Fitting a nanobody to an acidic face of a cupin protein

A surface rich in carboxylates poses a chemical problem: a binder has to replace the water around the charges it covers while also fitting the nonpolar groups and exposed backbone between them. The target here, a cupin domain-containing protein from Micrococcales, presented such a surface to a nanobody. All structures and binding outcomes described below were computational predictions, and none was measured.

Target sequence: MLQATTIILEHTSIPPEQVVEGSPTTGLAVLVEGTPEIGVWEHTPGVSTDIEVDELHVVLAGDATLEIEGHETLYLVPGAIVRLTTGMRTTWTVRETLRKLYVA

Starting nanobody: DVQLVESGGGLVQPGGSLRLSCAASGFTFSDYSMGWFRQAPGKEREFIGAISRSGDVTYYAVSEKGRFTISRDNSKNTLYLQMNSLRPEDTAVYYCAAAKVAKPTSLRQYPGYWGQGTLVTVSS

Predicted complex (target, then binder):
């Protein structure tokens, strides 16, 4: 049994060209390898950009705004479920460390 | 044993083209995002780009696009880098990298395995 809300994640810096504001870091733990990959991801406060792959995630903790080019802006709080699709260009504005469980 | 072996490097004239290959073994290739980095003499290793496990998503360093194209053939366990319009500034050792992550941007943050490199020299 694993506890997605409390697993310790090893953080690393986000590449500067993906950082819009602050000095956020991300943490990642891959729990199930392969296709699908299942993992826990988190992002500390700050603003970053990304390019997505097919993914379903549930927000476990935090407070953030997710902007997706060509789509309505999403407000992420615990319990939010989001589907992302390949090629989406995203901007993550994180106010409180955002943690998600994802399937990709 | 995980192995990544780059090939296709060499001497090319400015304006020329070159295709690098990276042959992978020792892991299930289609479970890995793959990427290319380079290191010019006296400089830090520089990210070029990465490609998702299926090849559906490519992510390139911001500076410039259109000269380099990353592709993969999962049936041949091979990653490719097509380089066009080469300049002397592209002279470097080019490295293949692999990471067991879904997103190409995660490979840039968390490269797992590296190849030995292949030298590309762009000179008149």
């Amino acid at each position: 049994m694993l506890q997605a809300t409390t697993i310790i994640l090893e953080h690393t810096s986000i590449p500067p060209e993906q950082v819009v504001e602050g000095s956020p870091t991300t943490g990642l733990a891959v729990l199930v390898e392969g296709t699908p990959e299942i993992g826990v991801w988190e992002h500390t406060p700050g603003v970053s950009t990304d390019i997505e792959v097919d993914e379903l995630h549930v927000v476990l903790a935090g407070d953030a705004t997710l902007e997706i080019e060509g789509h309505e802006t999403l407000y992420l709080v615990p319990g939010a479920i989001v589907r992302l699709t390949t090629g989406m260009r995203t901007t993550w504005t994180v106010r409180e460390t955002l943690r998600k469980l994802y399937v990709a | 044993d995980v192995q990544l072996v780059e090939s296709g490097g060499g001497l090319v004239q400015p304006g020329g083209s070159l295709r690098l290959s990276c042959a992978a073994s020792g892991f299930t290739f289609s479970d890995y995002s793959m990427g290319w980095f380079r290191q010019a003499p006296g400089k830090e290793r520089e990210f070029i780009g990465a490609i998702s496990r299926s090849g559906d998503v490519t992510y390139y360093a911001v500076s410039e696009k259109g000269r380099f194209t990353i592709s993969r053939d999962n049936s041949k366990n091979t990653l490719y880098l097509q380089m066009n319009s080469l300049r002397p500034e592209d002279t470097a050792v080019y490295y293949c990298a692999a990471a067991k992550v879904a997103k190409p941007t995660s490979l840039r943050q968390y490269p797992g395995y590296w190849g030995q490199g292949t030298l590309v020299t762009v000179s008149s």

Residues are numbered sequentially along each chain, not by an antibody scheme. In the starting model, CDR3 made most of the contacts, pairing its Lys100 with target Glu33, Lys103 with Asp50 and Glu52, and Arg108 with Glu17. Each mutant was built from the best design so far, the incumbent, and replaced it only if favored.

R108H, in CDR3, was neither favored nor disfavored by the calculation. Histidine gave up the salt bridge to target Glu17, stayed against Pro15 and hydrogen-bonded to the Ser13 backbone. The new bond may have offset the lost ion pair.

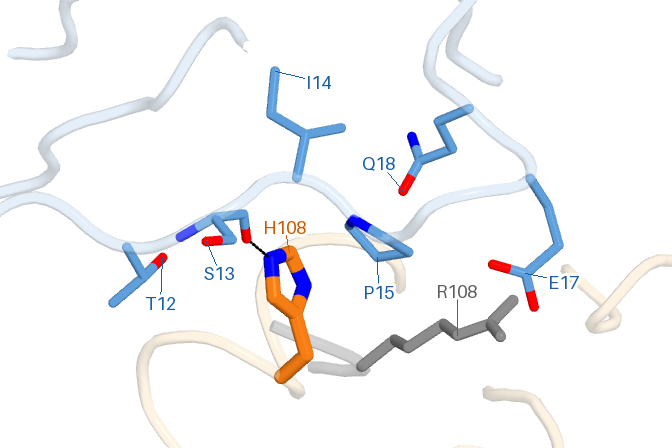
R108H near target Ser13, Pro15 and Glu17, with the old side chain gray, the new one orange and target residues blue. Only one of the repeated predictions is pictured each time, with dashes for its possible hydrogen bonds; the text follows the consensus of the predictions, so the two can differ.

The calculation disfavored S52R/R108Y. In CDR2, Arg52 leaned on target Val53, which serine had only grazed, while Tyr108 kept the Pro15 contact but offered nothing in place of the Glu17 salt bridge. The nanobody also shifted on the target, and neither mutation could be blamed alone.

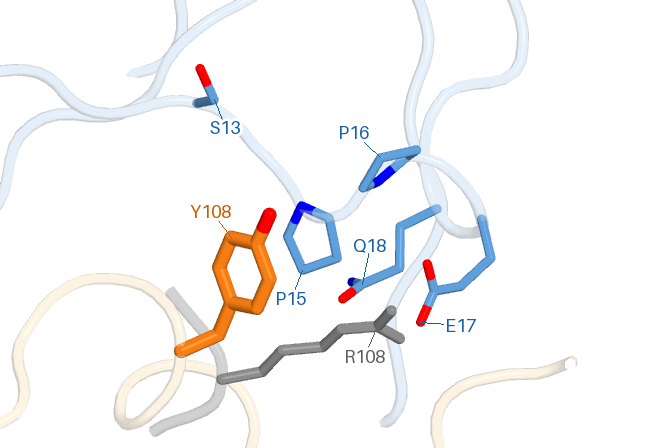
R108Y beside target Pro15, Glu17 and Gln18.

D56Q, in CDR2, was also disfavored. The longer, neutral side chain made fuller contact with target Thr86, but binder Arg53 lost its hydrogen bond to the Ala104 backbone and Lys103 drew away from target Val53. Those losses may have outweighed the local gain.

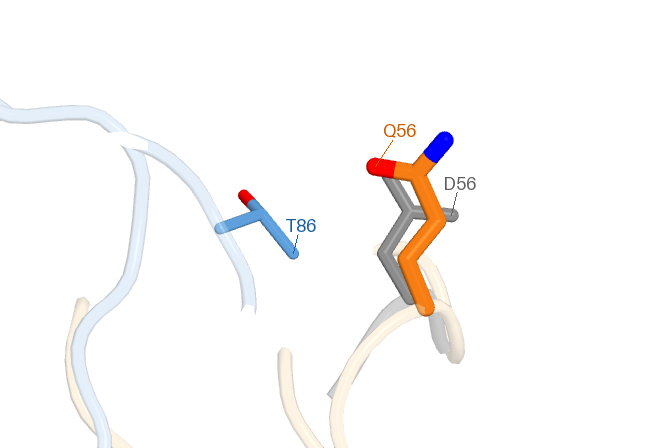
D56Q beside target Thr86.

S106L, in CDR3, was favored and became the incumbent. Serine had made no consistent contact, and leucine only brushed target Trp41. Elsewhere, binder Lys103 settled against Asp50 and Tyr110 hydrogen-bonded to Thr12, while some contacts with target Glu17, Gln18 and Val53 lapsed. A hydrophobic side chain may have helped seat the loop, though its own contact explained little.

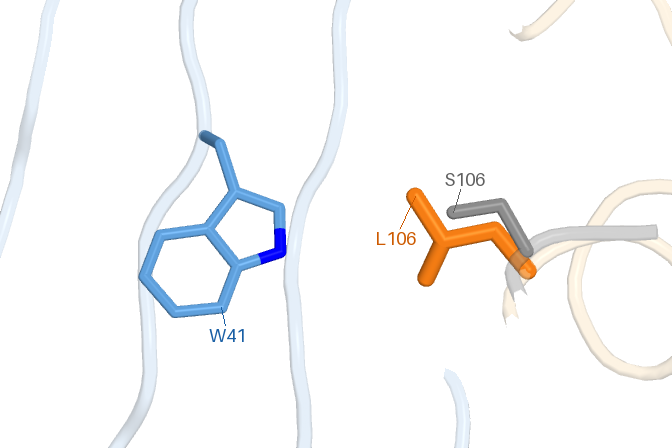
S106L beside target Trp41.

K100R, also in CDR3, made no appreciable difference. In this incumbent the binder's Lys100 only skimmed the target, whereas arginine formed a salt bridge with Glu33. An ion pair can cost about as much in lost hydration as it returns, which may have happened here.

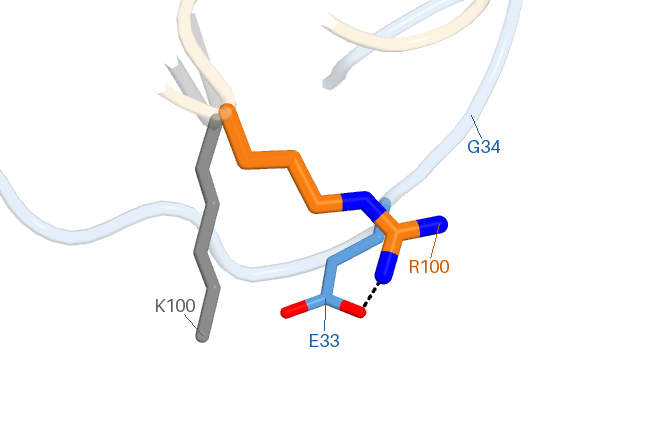
K100R beside target Glu33 and Gly34.

The double mutant Y59F/Y110F was favored by the calculation, and both mutations were carried forward. In CDR2, Phe59 lost the hydrogen bond to target Glu17 but still rested on Gln18. In CDR3, Tyr110 had hydrogen-bonded to target Glu10, Thr12 and Thr26; phenylalanine instead lay along the strand formed by Thr26, Gly27 and Leu28. Glycine leaves room for a flat ring to approach the backbone, so this packing plausibly suited the site, although the two mutations were not separated.

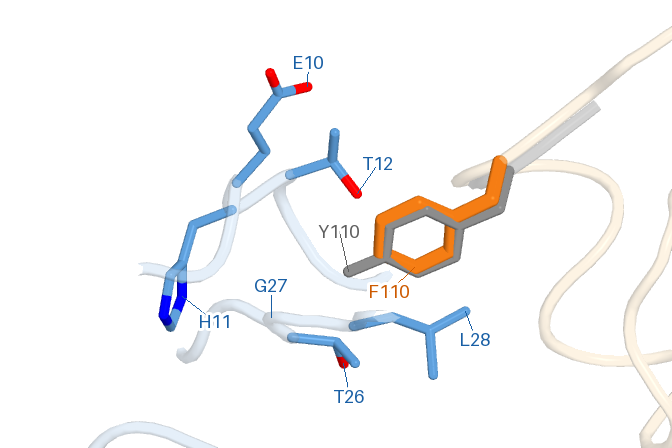
Y110F among target Glu10, Thr12, Thr26, Gly27 and Leu28.

On this new background, K100R again came out level with the incumbent. This time lysine and arginine both lay against target Glu33 and paired with its charge, so there was apparently nothing to gain. Lysine stayed.

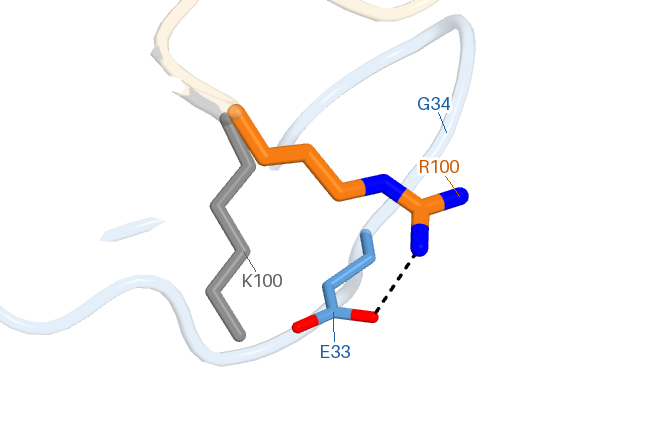
K100R with target Glu33 and Gly34.

T105Y/L106F, at adjacent CDR3 positions, was strongly disfavored. In the incumbent, Thr105 hydrogen-bonded to target Asp50, and Leu106 had come to rest on Leu28. The mutant could not be placed reliably on the target, so crowding by the two rings was only a guess.

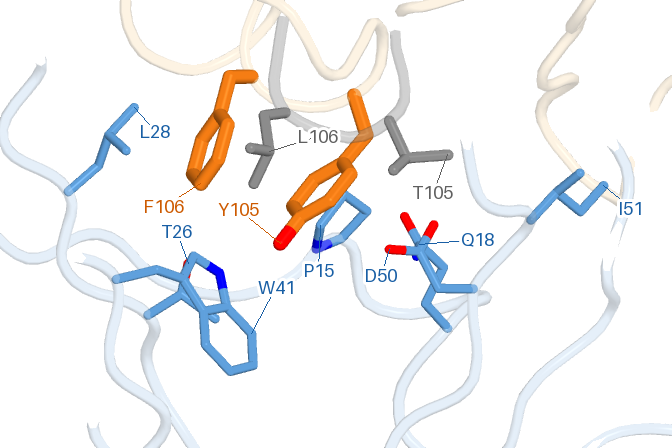
T105Y/L106F near target Leu28, Trp41, Asp50 and Ile51.

T105Y alone was strongly disfavored too, and likewise gave no trustworthy complex. This mutation was therefore enough to disrupt the predicted binding. Tyrosine retains a hydroxyl but holds it much farther from the backbone, probably too far to reproduce threonine's bond to target Asp50.

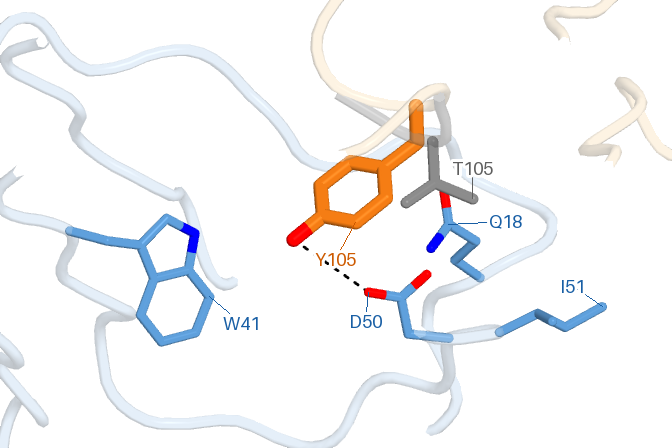
T105Y near target Gln18, Trp41, Asp50 and Ile51.

The calculation heavily disfavored D56T/Q109R. Asp56 had touched target Thr86, while Gln109 in CDR3 had hydrogen-bonded to Thr12, Thr26 and the backbone of Thr12 and Ser13. Arginine cannot copy an amide's pairing of donor and acceptor, but with two mutations and no dependable model, the cause remained uncertain.

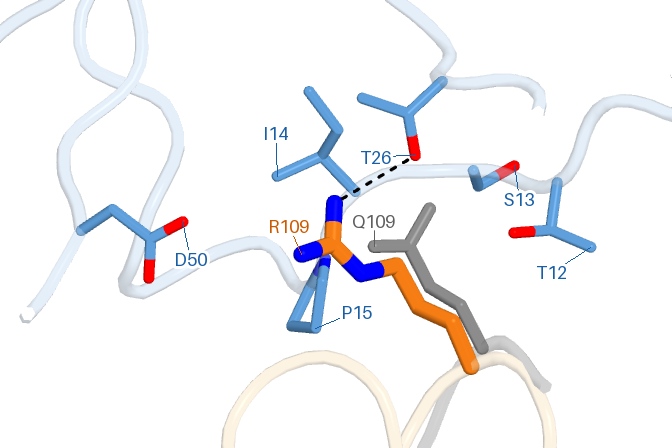
Q109R among target Thr12, Ser13, Ile14, Pro15 and Thr26.

R53W, in CDR2, was disfavored. Arginine's hydrogen bond to the backbone of target Gly34 gave way to ring packing on Ala104, and binder Asp56 and Lys103 lost their packing against Thr86 and Glu52. A flexible donor seemed to suit this target loop better than a rigid aromatic group.

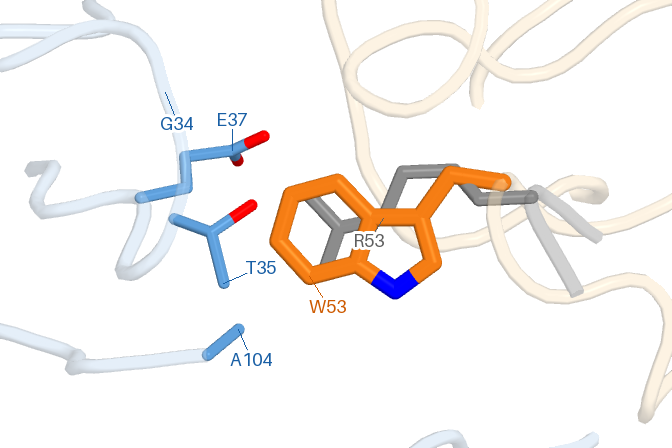
R53W near target Gly34, Thr35, Glu37 and Ala104.

Taken by itself, L106F was disfavored, though less severely than in combination with T105Y. Phenylalanine kept the contact with target Leu28 and added Trp41, while binder Asp31 lost a hydrogen bond to Thr35. The contacts did not clearly explain the result; leucine's branched shape may simply have fitted better.

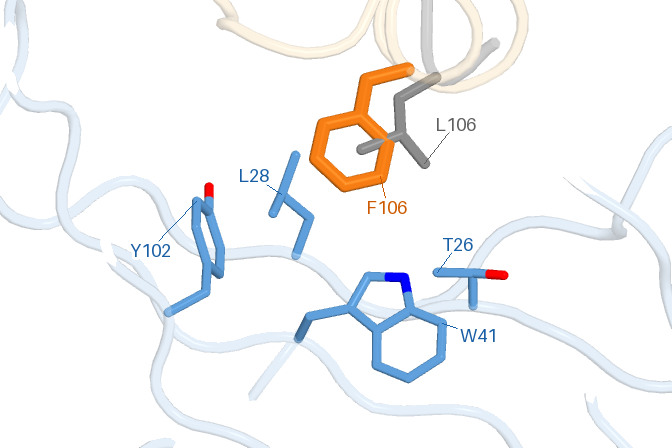
L106F among target Thr26, Leu28, Trp41 and Tyr102.

D56T/K103R was disfavored by a wide margin. Thr56 scarcely reached target Thr86. Arg103 kept the salt bridges to Asp50 and Glu52 and added Glu55, but lacked lysine's close packing; both side chains sat near the like charge of the target's own Lys100. A snug fit may have mattered more than extra ion pairing, although the cost of D56T alone was unknown.

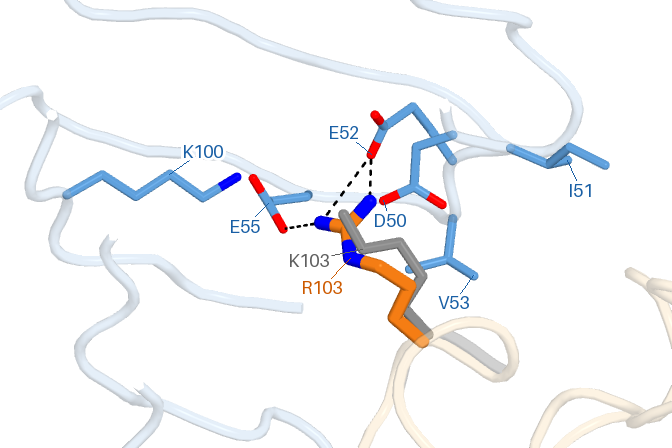
K103R near target Asp50, Glu52, Glu55 and Lys100.

R108Q was favored by the calculation and joined the incumbent. Glutamine stayed against target Pro15 and replaced the Glu17 salt bridge with a neutral hydrogen bond. Together with the histidine result, this suggested that positive charge was dispensable here. Glutamine, unlike histidine, still engaged Glu17, perhaps at a lower desolvation cost than arginine.

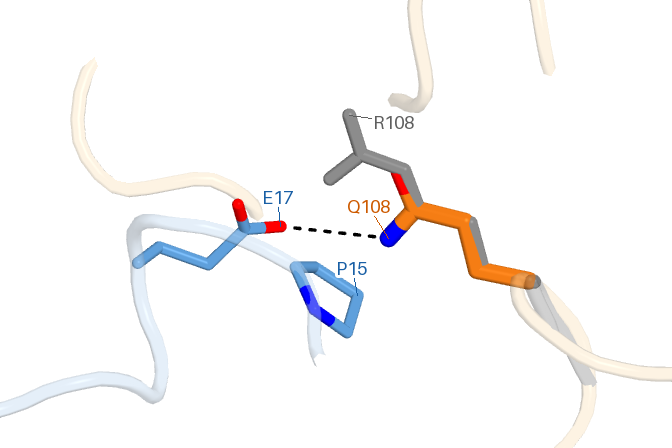
R108Q beside target Pro15 and Glu17.

F59N/F110P was strongly disfavored. It removed the rings that had covered target Gln18 and Ile51 on one side and Thr26 through Leu28 on the other, and no convincing binding mode emerged. Lost packing was a likely cause, and proline may also have distorted CDR3, but their shares could not be separated.

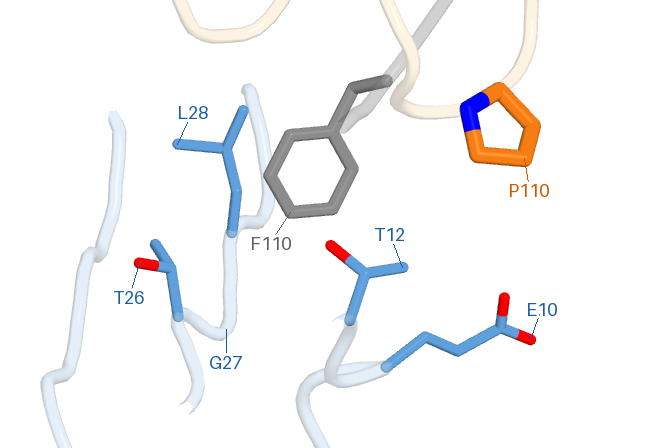
F110P laid onto the earlier design's pose, near target Thr26, Gly27 and Leu28.

D31T, in CDR1, left the calculation indifferent, so aspartate stayed. Asp31 by now only grazed target Thr35, and threonine made no lasting contact, as expected of a peripheral position. Binder Arg53 gained a salt bridge to Glu37 without evident benefit.

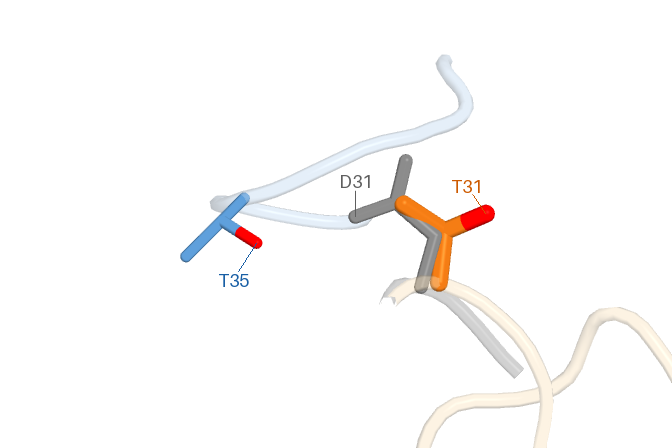
D31T beside target Thr35.

Q109L was disfavored. Leucine still packed against target Thr12 and Pro15 but could not make glutamine's hydrogen bonds to Thr12, Ser13 and Thr26, and neighboring Gln108 lost its bond to Glu17. Because the two side chains are similar in size, the amide's polarity was probably what mattered.

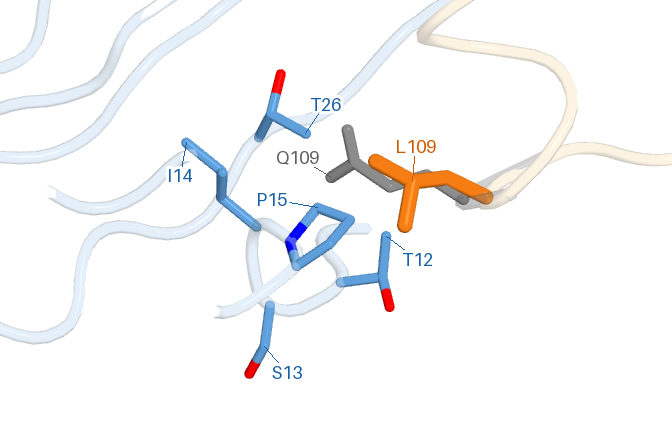
Q109L among target Thr12, Ser13, Pro15 and Thr26.

A102K/F110W, both in CDR3, was heavily disfavored by the calculation. Ala102 had sat against target Glu37, hydrogen-bonding through its own backbone, and Phe110 had lain across the strand around Gly27. Either larger side chain might have obstructed that close approach, but the modelled complex was too uncertain to tell.

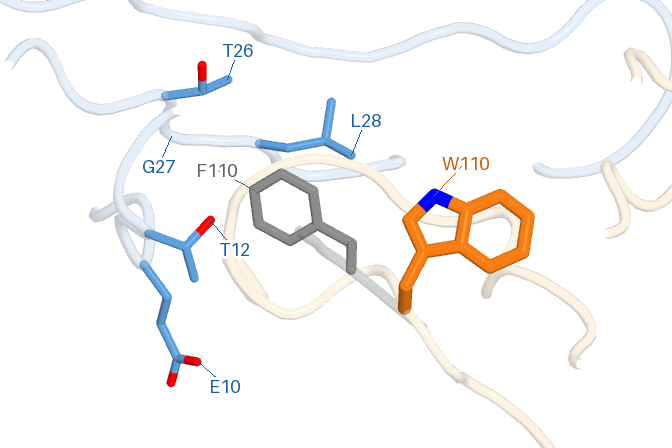
F110W laid onto the earlier design's pose, near target Thr12, Thr26, Gly27 and Leu28.

The best design overall was Y59F/S106L/R108Q/Y110F. The calculation strongly favored it over the starting nanobody and predicted its interface with confidence.

Final nanobody: DVQLVESGGGLVQPGGSLRLSCAASGFTFSDYSMGWFRQAPGKEREFIGAISRSGDVTFYAVSEKGRFTISRDNSKNTLYLQMNSLRPEDTAVYYCAAAKVAKPTLLQQFPGYWGQGTLVTVSS

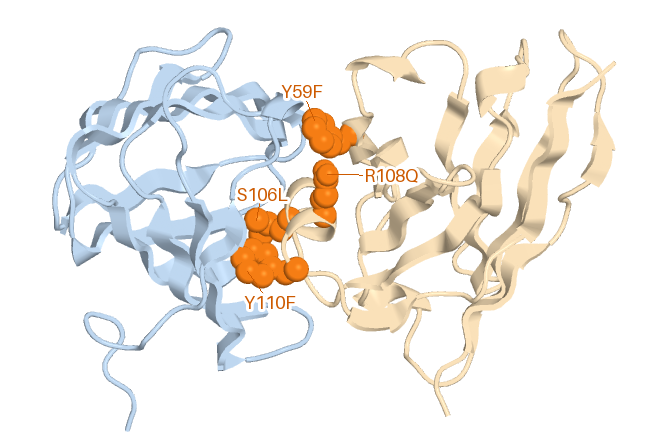
The final complex, with the target pale blue, the binder pale orange and the Y59F/S106L/R108Q/Y110F side chains as orange spheres.

The predictions favored an interface carried by CDR3, with closely fitted polar groups. These were an amide at 109 for target Thr12, Ser13 and Thr26, a small hydroxyl side chain at 105 for Asp50, and a neutral amide at 108 for Glu17. Lysine at 103, against target Asp50 and Glu52, and alanine at 102, against Glu37, also looked worth keeping, though each was changed only in a double mutant. At binder position 100, lysine and arginine served equally well opposite Glu33.

Around these, the predictions favored moderate hydrophobic bulk: leucine at 106 beside target Leu28, and phenylalanines, judged as a pair, at 59 over Gln18 and Ile51 and at 110 along Thr26 through Leu28. In CDR2 they supported keeping Arg53 and Asp56. The changes to avoid were large aromatic side chains at 53, 105 or 106, loss of the amide at 109, and removal of both phenylalanines. Acidic as this surface was, adding salt bridges did not by itself improve predicted binding.